# Nanobody variants against a Methylobacterium protein of unassigned function

The target is a protein of unassigned function from Methylobacterium.

Target sequence: MAPSGPAAAICPHRFSRWAWSEGLRAGQTVALLVQDLGQAEAMRLGLVRLGLRVVCLDCAGRGQALADSLSQSDAALVVVDTNLADVYAGLMGRLASYPAVWWNGPGADYASLDLALAEQA

Starting nanobody, numbered sequentially along the chain: EVQLVESGGGLVQPGRSLTLSCAASGFPVRELFMGWYRQAPGKQRELVAAIVLGVTSYADSVKGRFTISRDNAKNSIYLQMNSLRPEDTALYYCAAGPLRTINGKLYWGQGTQVTVSS

Backbone model:
Amino acid sequence: MAPSGPAAAICPHRFSRWAWSEGLRAGQTVALLVQDLGQAEAMRLGLVRLGLRVVCLDCAGRGQALADSLSQSDAALVVVDTNLADVYAGLMGRLASYPAVWWNGPGADYASLDLALAEQA
Amino acid sequence: EVQLVESGGGLVQPGRSLTLSCAASGFPVRELFMGWYRQAPGKQRELVAAIVLGVTSYADSVKGRFTISRDNAKNSIYLQMNSLRPEDTALYYCAAGPLRTINGKLYWGQGTQVTVSS
């Protein structure tokens, strides 16, 4: 189990701007593999403002069941808690398609939401 | 486009070791969701090992014997295969998916043959 610490607050407006800047447009789906309910709700609010569909994945899921849930969502992009990177790595080869992946929380040096959201006005 | 070139396959005796390499171009490997697959004759292709953000996952059949690793400077991933068995005989493929590509797909190398026999 990943260490717990207070999750950083997510600003729904900054999240909307990030999503738009990444090319997400109305009608597309974003999946969330995010443990903190407050963060997930803020992300959802920012995404629905843009007309995006949101699917919240089961953070206790893994293997084929999690892969099926993600595949069935038809997500264009998935947000994954960085502390679940091992769970996400286990989905390779089990997905119908491969959405863009962005990492929520510290420790990512690429596709980091913490850094990208800090750049939004 | 991601281009992947595997190397390092060959004929080896049971119990020996082999290192596979996969050189990527088009993207830095730190920007890729990468892994190794294998396919034996008459069998379905199966995942062997995957790596993302330096975190790894392995098929049960290879845990403790195989190690995936990444070298950002050489833009490559590797599969260290120890204690090889005849049932490890297969065509081994490198696969990658770019992390930031919306509606992406998995890209494949051409494969490198590993044959484990006396």

All structures and changes in binding are computed predictions, not measurements.

## 1. Glu31 to Ile and Leu53 to Thr

The variant combining Glu31 to Ile in CDR1 with Leu53 to Thr in CDR2 is predicted to bind far worse than its parent, the starting nanobody. Glu31 packs against and hydrogen-bonds to target Tyr110, which Ile31 only grazes. Thr53 stays on target Trp103 and trades contact with Ala108 for hydrogen bonds to Asp109. This variant alone cannot separate the two effects.

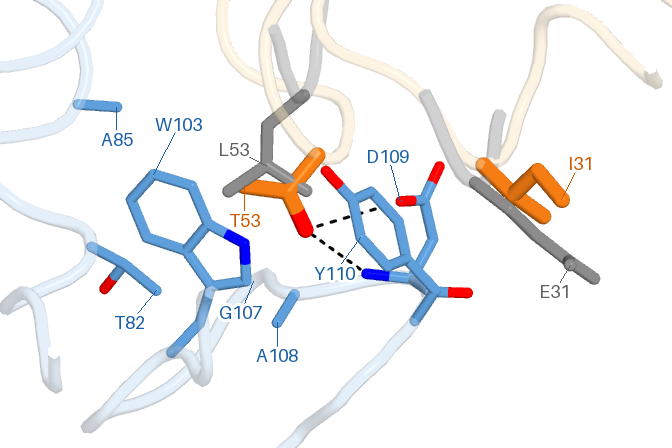
Glu31 to Ile and Leu53 to Thr near target Trp103, Ala108, Asp109 and Tyr110, with old side chains gray, new ones orange and target residues blue. Here and below, any dashes link polar atoms that lie close in one sampled model; the description keeps to bonds found in a majority of the models.

## 2. Glu31 to Ile

Assessed alone, Glu31 to Ile gives much weaker predicted binding than the parent. Position 31 loses its hold on target Tyr110, and binder Leu99 loses its packing and backbone hydrogen bond with target Val101. Binder Leu32 picks up both target residues, apparently without compensating. A large loss thus needs no change at position 53.

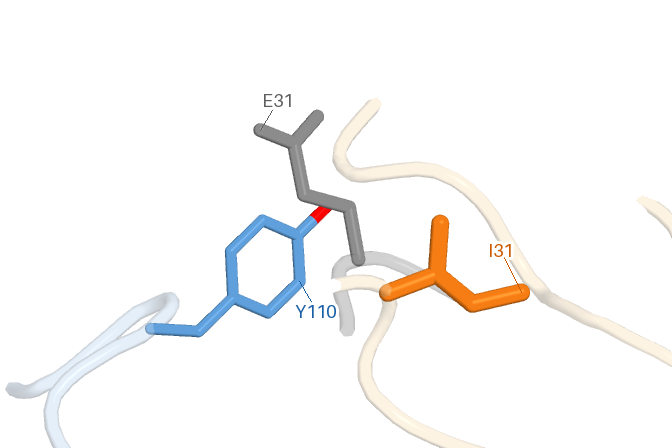
Glu31 to Ile beside target Tyr110.

## 3. Phe33 to Trp

The computed effect of Phe33 to Trp in CDR1 is negligible. Phenylalanine rests on target Tyr88, Ala89 and Met92. The larger indole keeps these, reaches Leu91, Leu95 and Tyr98, and hydrogen-bonds to the Ala89 backbone. The wider footprint brings no evident advantage, and Phe33 stays.

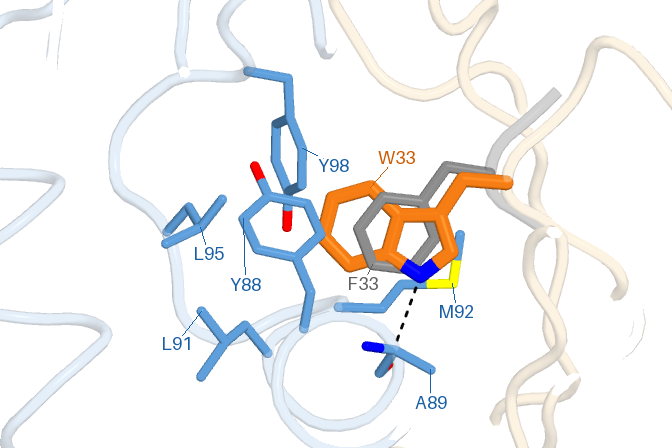
Phe33 to Trp among target Tyr88, Ala89, Leu91, Met92, Leu95 and Tyr98.

## 4. Thr101 to Tyr

Following Thr101 to Tyr in CDR3, modelled binding is reduced. Thr101 makes a backbone hydrogen bond with Ala100 in a target strand, whereas tyrosine only brushes target Tyr98, Pro99 and Ala100. The bulky ring may keep the two backbones from pairing.

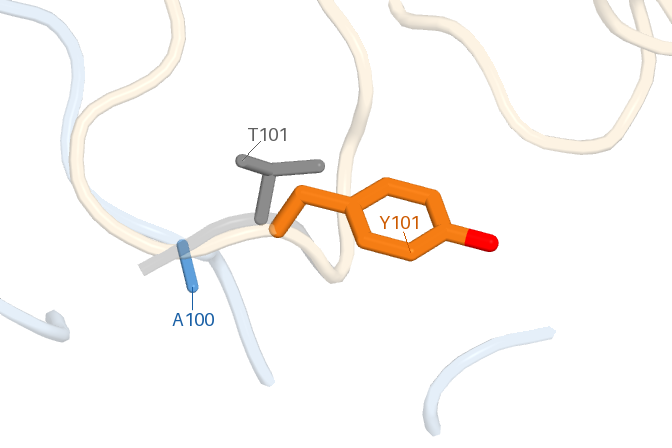
Thr101 to Tyr beside target Ala100.

## 5. Gly35 to Tyr

Placed in the parent, Gly35 to Tyr in CDR1 is highly unfavorable to predicted binding. Tyrosine packs against target Met92, which glycine scarcely reaches, but binder Phe33 shifts from target Tyr88 and Met92 to Val101 and Trp103. The added ring probably takes space that the target needs.

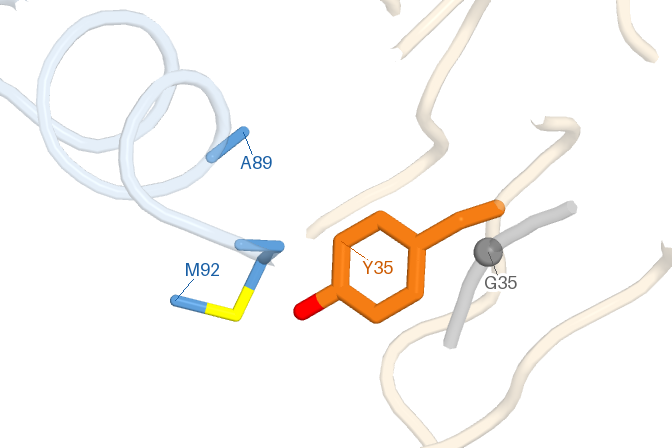
Gly35 to Tyr near target Ala89 and Met92.

## 6. Glu31 to Leu

The Glu31 to Leu variant is expected to bind worse than the parent. Leucine still leans on target Tyr110 but cannot hydrogen-bond through its side chain, and binder Tyr37 and Gly104 each lose a bond to the target backbone. The retained packing may explain why leucine costs less than isoleucine.

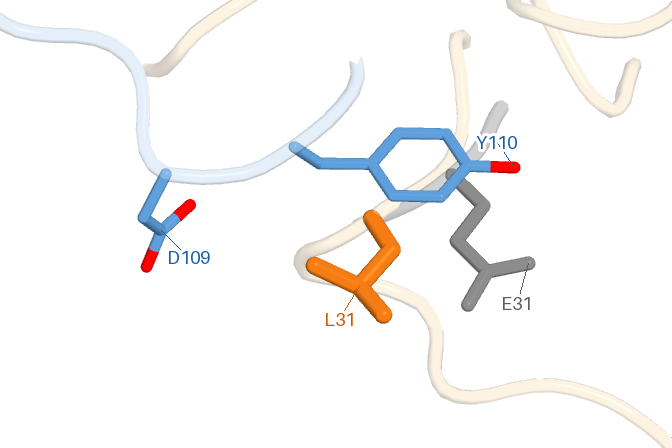
Glu31 to Leu near target Asp109 and Tyr110.

## 7. Gly104 to Ser

With Gly104 to Ser in CDR3, predicted binding is stronger, and this variant becomes the parent. Serine keeps the backbone hydrogen bond with target Tyr98 and adds one from its hydroxyl. Binder Asn103 also pairs with the Tyr98 backbone. Better anchoring of the loop plausibly outweighs a lost bond between binder Tyr37 and target Met92.

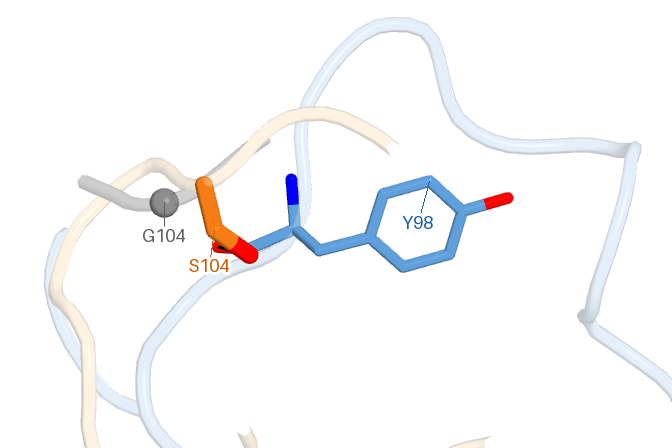
Gly104 to Ser beside target Tyr98.

## 8. Phe33 to Leu

The modelled effect of Phe33 to Leu is essentially neutral. Leucine gives up target Tyr88 but keeps Ala89, Met92 and Tyr98, so an aromatic ring seems unnecessary here. The hydroxyl bond from binder Ser104 also disappears, which cautions against crediting that bond alone for the preceding gain.

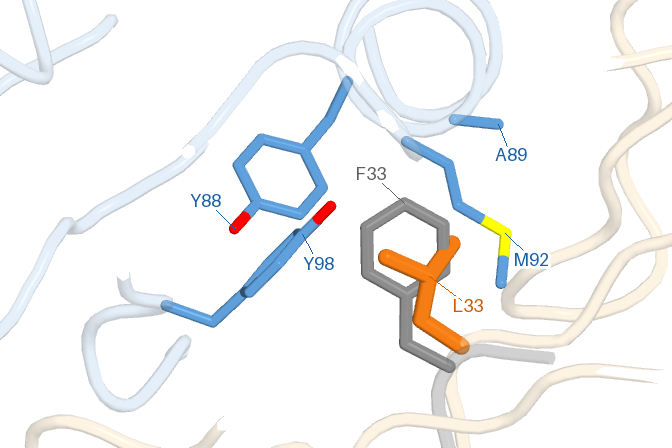
Phe33 to Leu among target Tyr88, Ala89, Met92 and Tyr98.

## 9. Asn103 to Gln

After Asn103 to Gln in CDR3, computed binding weakens. Glutamine preserves the backbone hydrogen bond with target Tyr98, but neighboring binder Ser104 loses both of its bonds to that residue. The longer side chain may disturb how the loop sits.

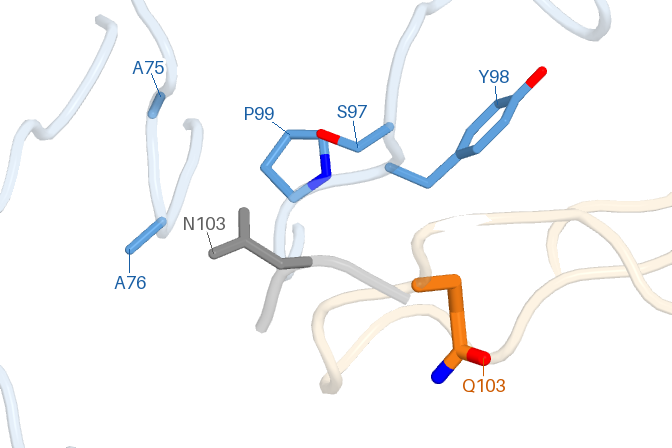
Asn103 to Gln near target Ala76, Ser97, Tyr98 and Pro99.

## 10. Val55 to Ala

Introduced into the parent, Val55 to Ala in CDR2 favors predicted binding and is carried forward. Both side chains contact Ala85 and Asp86 on a target helix, and binder Ala50 regains contact with target Ala89. The smaller side chain may let CDR2 settle more comfortably against the helix.

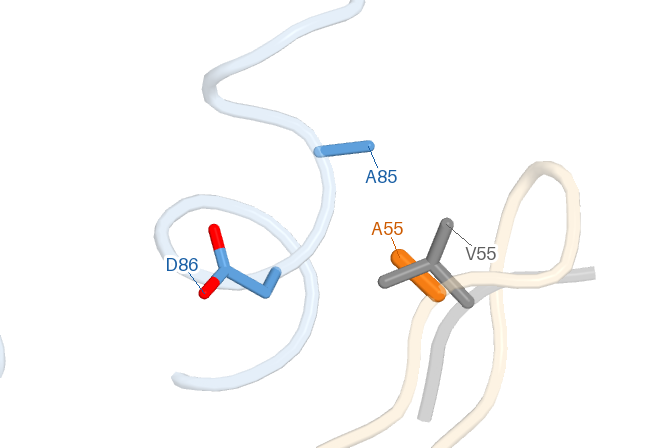
Val55 to Ala beside target Ala85 and Asp86.

## 11. Arg30 to Leu

The Arg30 to Leu variant, altered in CDR1, is predicted to bind about as well as the parent. A hydrogen bond to the backbone of target Asp109 gives way to nonpolar contact with Tyr110. The exchange appears roughly even, and Arg30 is retained.

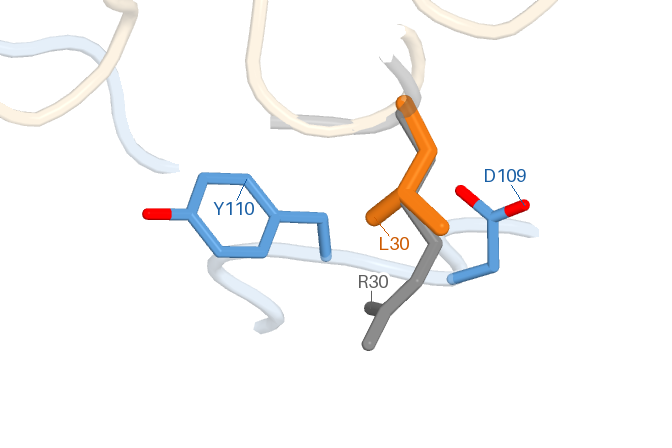
Arg30 to Leu near target Asp109 and Tyr110.

## 12. Phe33 to Gly

For Phe33 to Gly, modelled binding is about as strong as the parent's. Packing against target Tyr88, Ala89, Met92 and Tyr98 shrinks to a glancing contact with Met92. Binder Tyr37 gains a hydrogen bond to the Met92 backbone and binder Val52 now touches that residue, which may offset the missing ring.

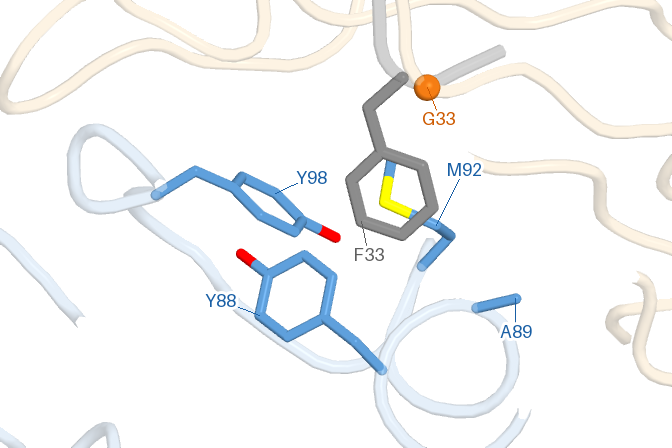
Phe33 to Gly among target Tyr88, Ala89, Met92 and Tyr98.

## 13. Leu106 to Glu

The predicted effect of Leu106 to Glu in CDR3 is strongly unfavorable. Leucine lies against target Met92 and Tyr98, while glutamate keeps only Tyr98. Binder Phe33 and Tyr37 also lose some packing. A carboxylate is costly to remove from water and probably suits this hydrophobic patch poorly.

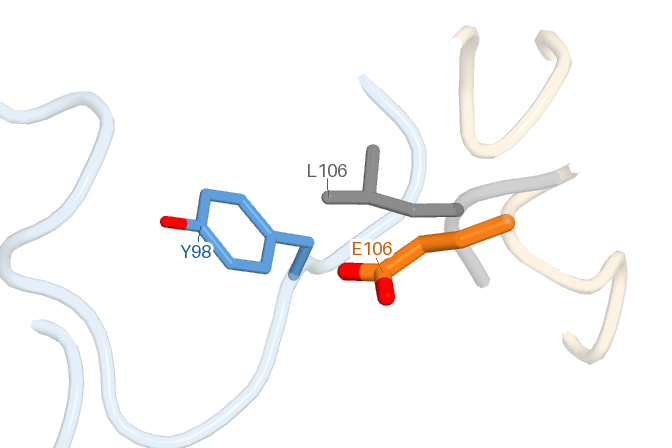
Leu106 to Glu beside target Tyr98, with the parent superimposed on the new pose.

## 14. Asn103 to Thr

Following Asn103 to Thr, computed binding is essentially unaltered. Threonine maintains the backbone bond with target Tyr98, although binder Ser104 loses its own. That loss also accompanies glutamine, so it does not explain the different outcomes. Threonine's shorter side chain may be easier to accommodate.

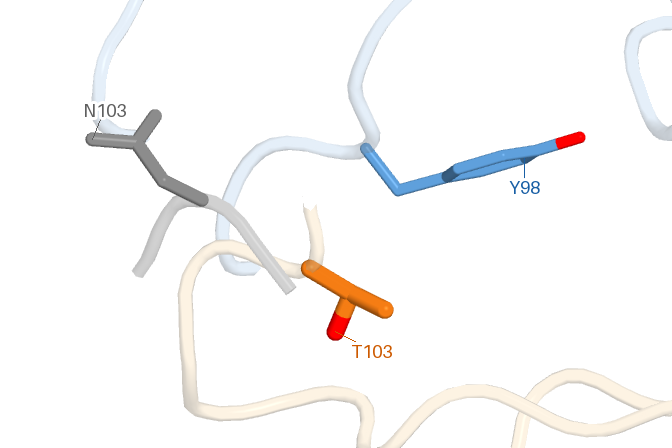
Asn103 to Thr beside target Tyr98, with the parent superimposed on the new pose.

## 15. Phe33 to Ile and Ser104 to His

Together, Phe33 to Ile and Ser104 to His seem inconsequential for predicted binding, and neither is kept. Ile33 retains target Tyr88 and Met92 but loses Ala89 and Tyr98. His104 gives up the backbone bond with target Tyr98 and only skims Ser97. The contacts do not explain why these losses are tolerated.

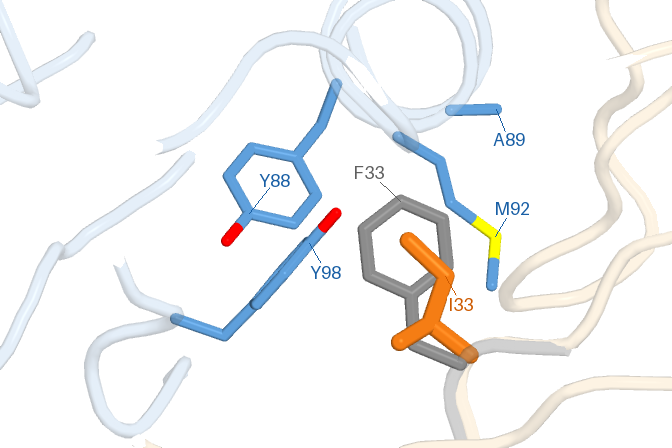
Phe33 to Ile among target Tyr88, Ala89, Met92 and Tyr98.

## 16. Gly97 to Val and Ser104 to Gly

The variant pairing Gly97 to Val with Ser104 to Gly, both in CDR3, is predicted to bind better and becomes the parent. Gly97 has no stable target contact, whereas valine packs against target Tyr98. Gly104 keeps the backbone bond to the same residue. Binder Thr101 and Lys105 gain bonds to the backbones of target Ala100 and Ala96, respectively. The new hydrophobic contact is a plausible contributor, but neither mutation is tested alone in this parent.

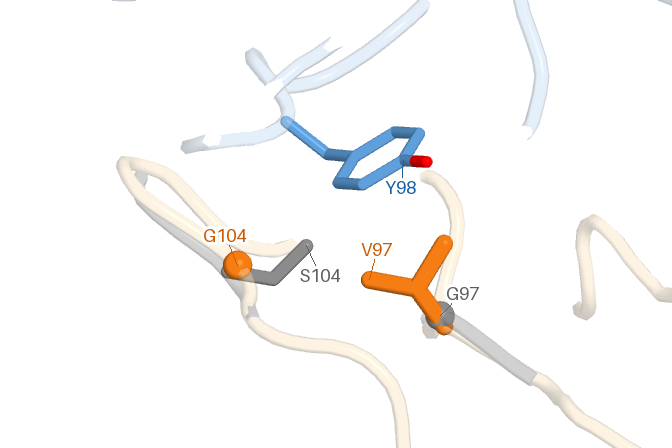
Gly97 to Val and Ser104 to Gly around target Tyr98.

## 17. Gly35 to Leu

With Gly35 to Leu, modelled binding is far weaker than the parent's. Leucine turns a marginal contact with target Met92 into packing, but binder Tyr37 loses Met92 and binder Phe33 loses target Ala89 and Tyr98. As with tyrosine, bulk here appears to displace the surrounding contacts.

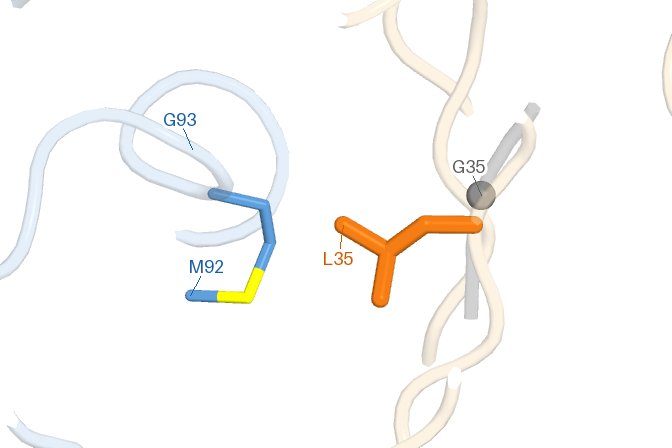
Gly35 to Leu near target Met92 and Gly93.

## 18. Ala55 to Ser and Thr101 to Ser

The computed effect of Ala55 to Ser with Thr101 to Ser is neutral, so the parent stands. Ser55 still contacts target Ala85 and Asp86, and Ser101 keeps the backbone bond with target Ala100, although binder Lys105 loses its bond to target Ala96. These small replacements appear to preserve the local fit.

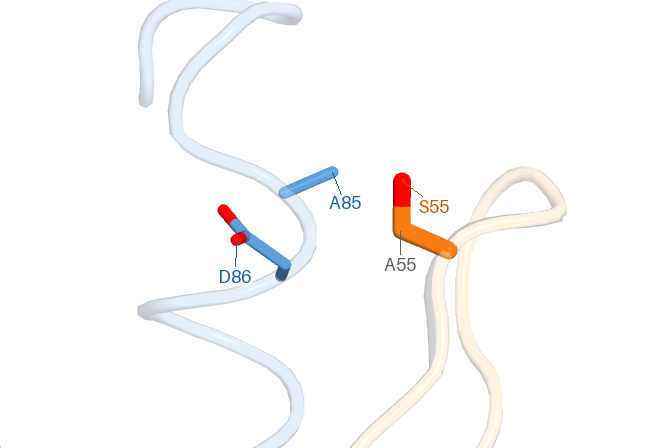
Ala55 to Ser beside target Ala85 and Asp86.

## 19. Leu99 to Phe

After Leu99 to Phe in CDR3, predicted binding is reduced. Phenylalanine keeps leucine's backbone bond with target Val101 and its packing against Val101 and Tyr110, and it also reaches Trp103. These contacts do not account for the decline, though the rigid ring may crowd the site.

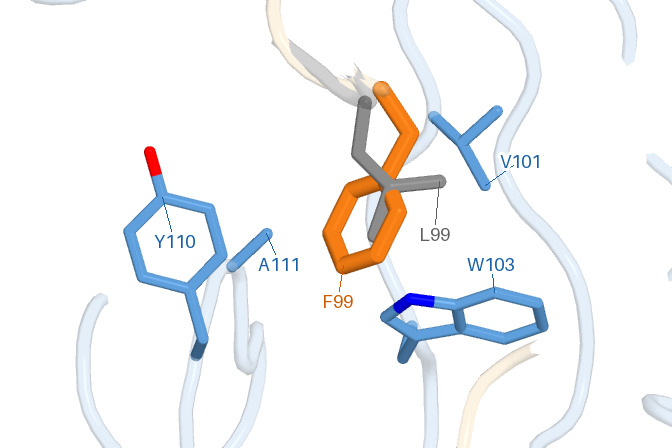
Leu99 to Phe among target Val101, Trp103, Tyr110 and Ala111.

## Final design and target preferences

The best design is variant 16, which is predicted to bind far better than the start and has a confidently modelled interface. It carries Val55 to Ala and Gly97 to Val, with position 104 back at glycine.

Final sequence: EVQLVESGGGLVQPGRSLTLSCAASGFPVRELFMGWYRQAPGKQRELVAAIVLGATSYADSVKGRFTISRDNAKNSIYLQMNSLRPEDTALYYCAAVPLRTINGKLYWGQGTQVTVSS

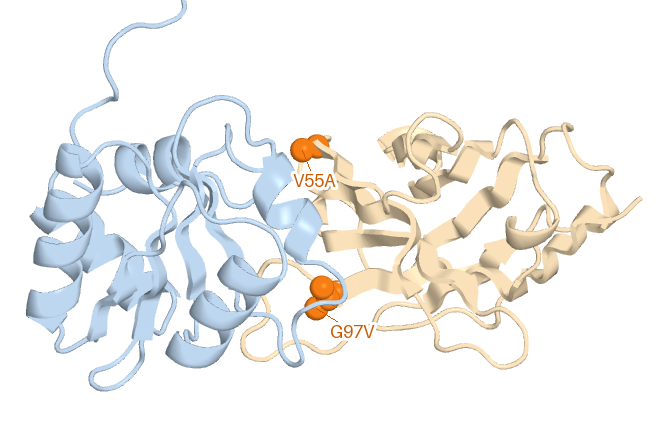
The final complex, with the target pale blue, the binder pale orange and side chains that differ from the start as orange spheres.

The predictions favor a CDR3 that pairs its backbone with the target's: binder Leu99 with target Val101, Thr101 with target Ala100, and Asn103 and Gly104 with target Tyr98. Modest side chains suit this stretch. Leucine is preferred to phenylalanine at 99, threonine or serine to tyrosine at 101, and asparagine or threonine to glutamine at 103. Serine helps at 104 in the starting nanobody, although the best design has glycine. Alongside, binder Arg100 forms a salt bridge with target Glu22, whose importance is untested.

Around target Tyr98, the favored design places nonpolar Val97 and Leu106, and glutamate at 106 is heavily penalized. Facing target Tyr110, by contrast, binder Glu31 is preferred to leucine and especially to isoleucine.

Near the target helix and Met92, the predictions favor leaving room, with a small residue at binder position 55 and glycine at 35, where bulky side chains should be avoided. Binder position 33 tolerates residues from glycine to tryptophan despite its broad contacts, so touching more of this target does not by itself improve predicted binding.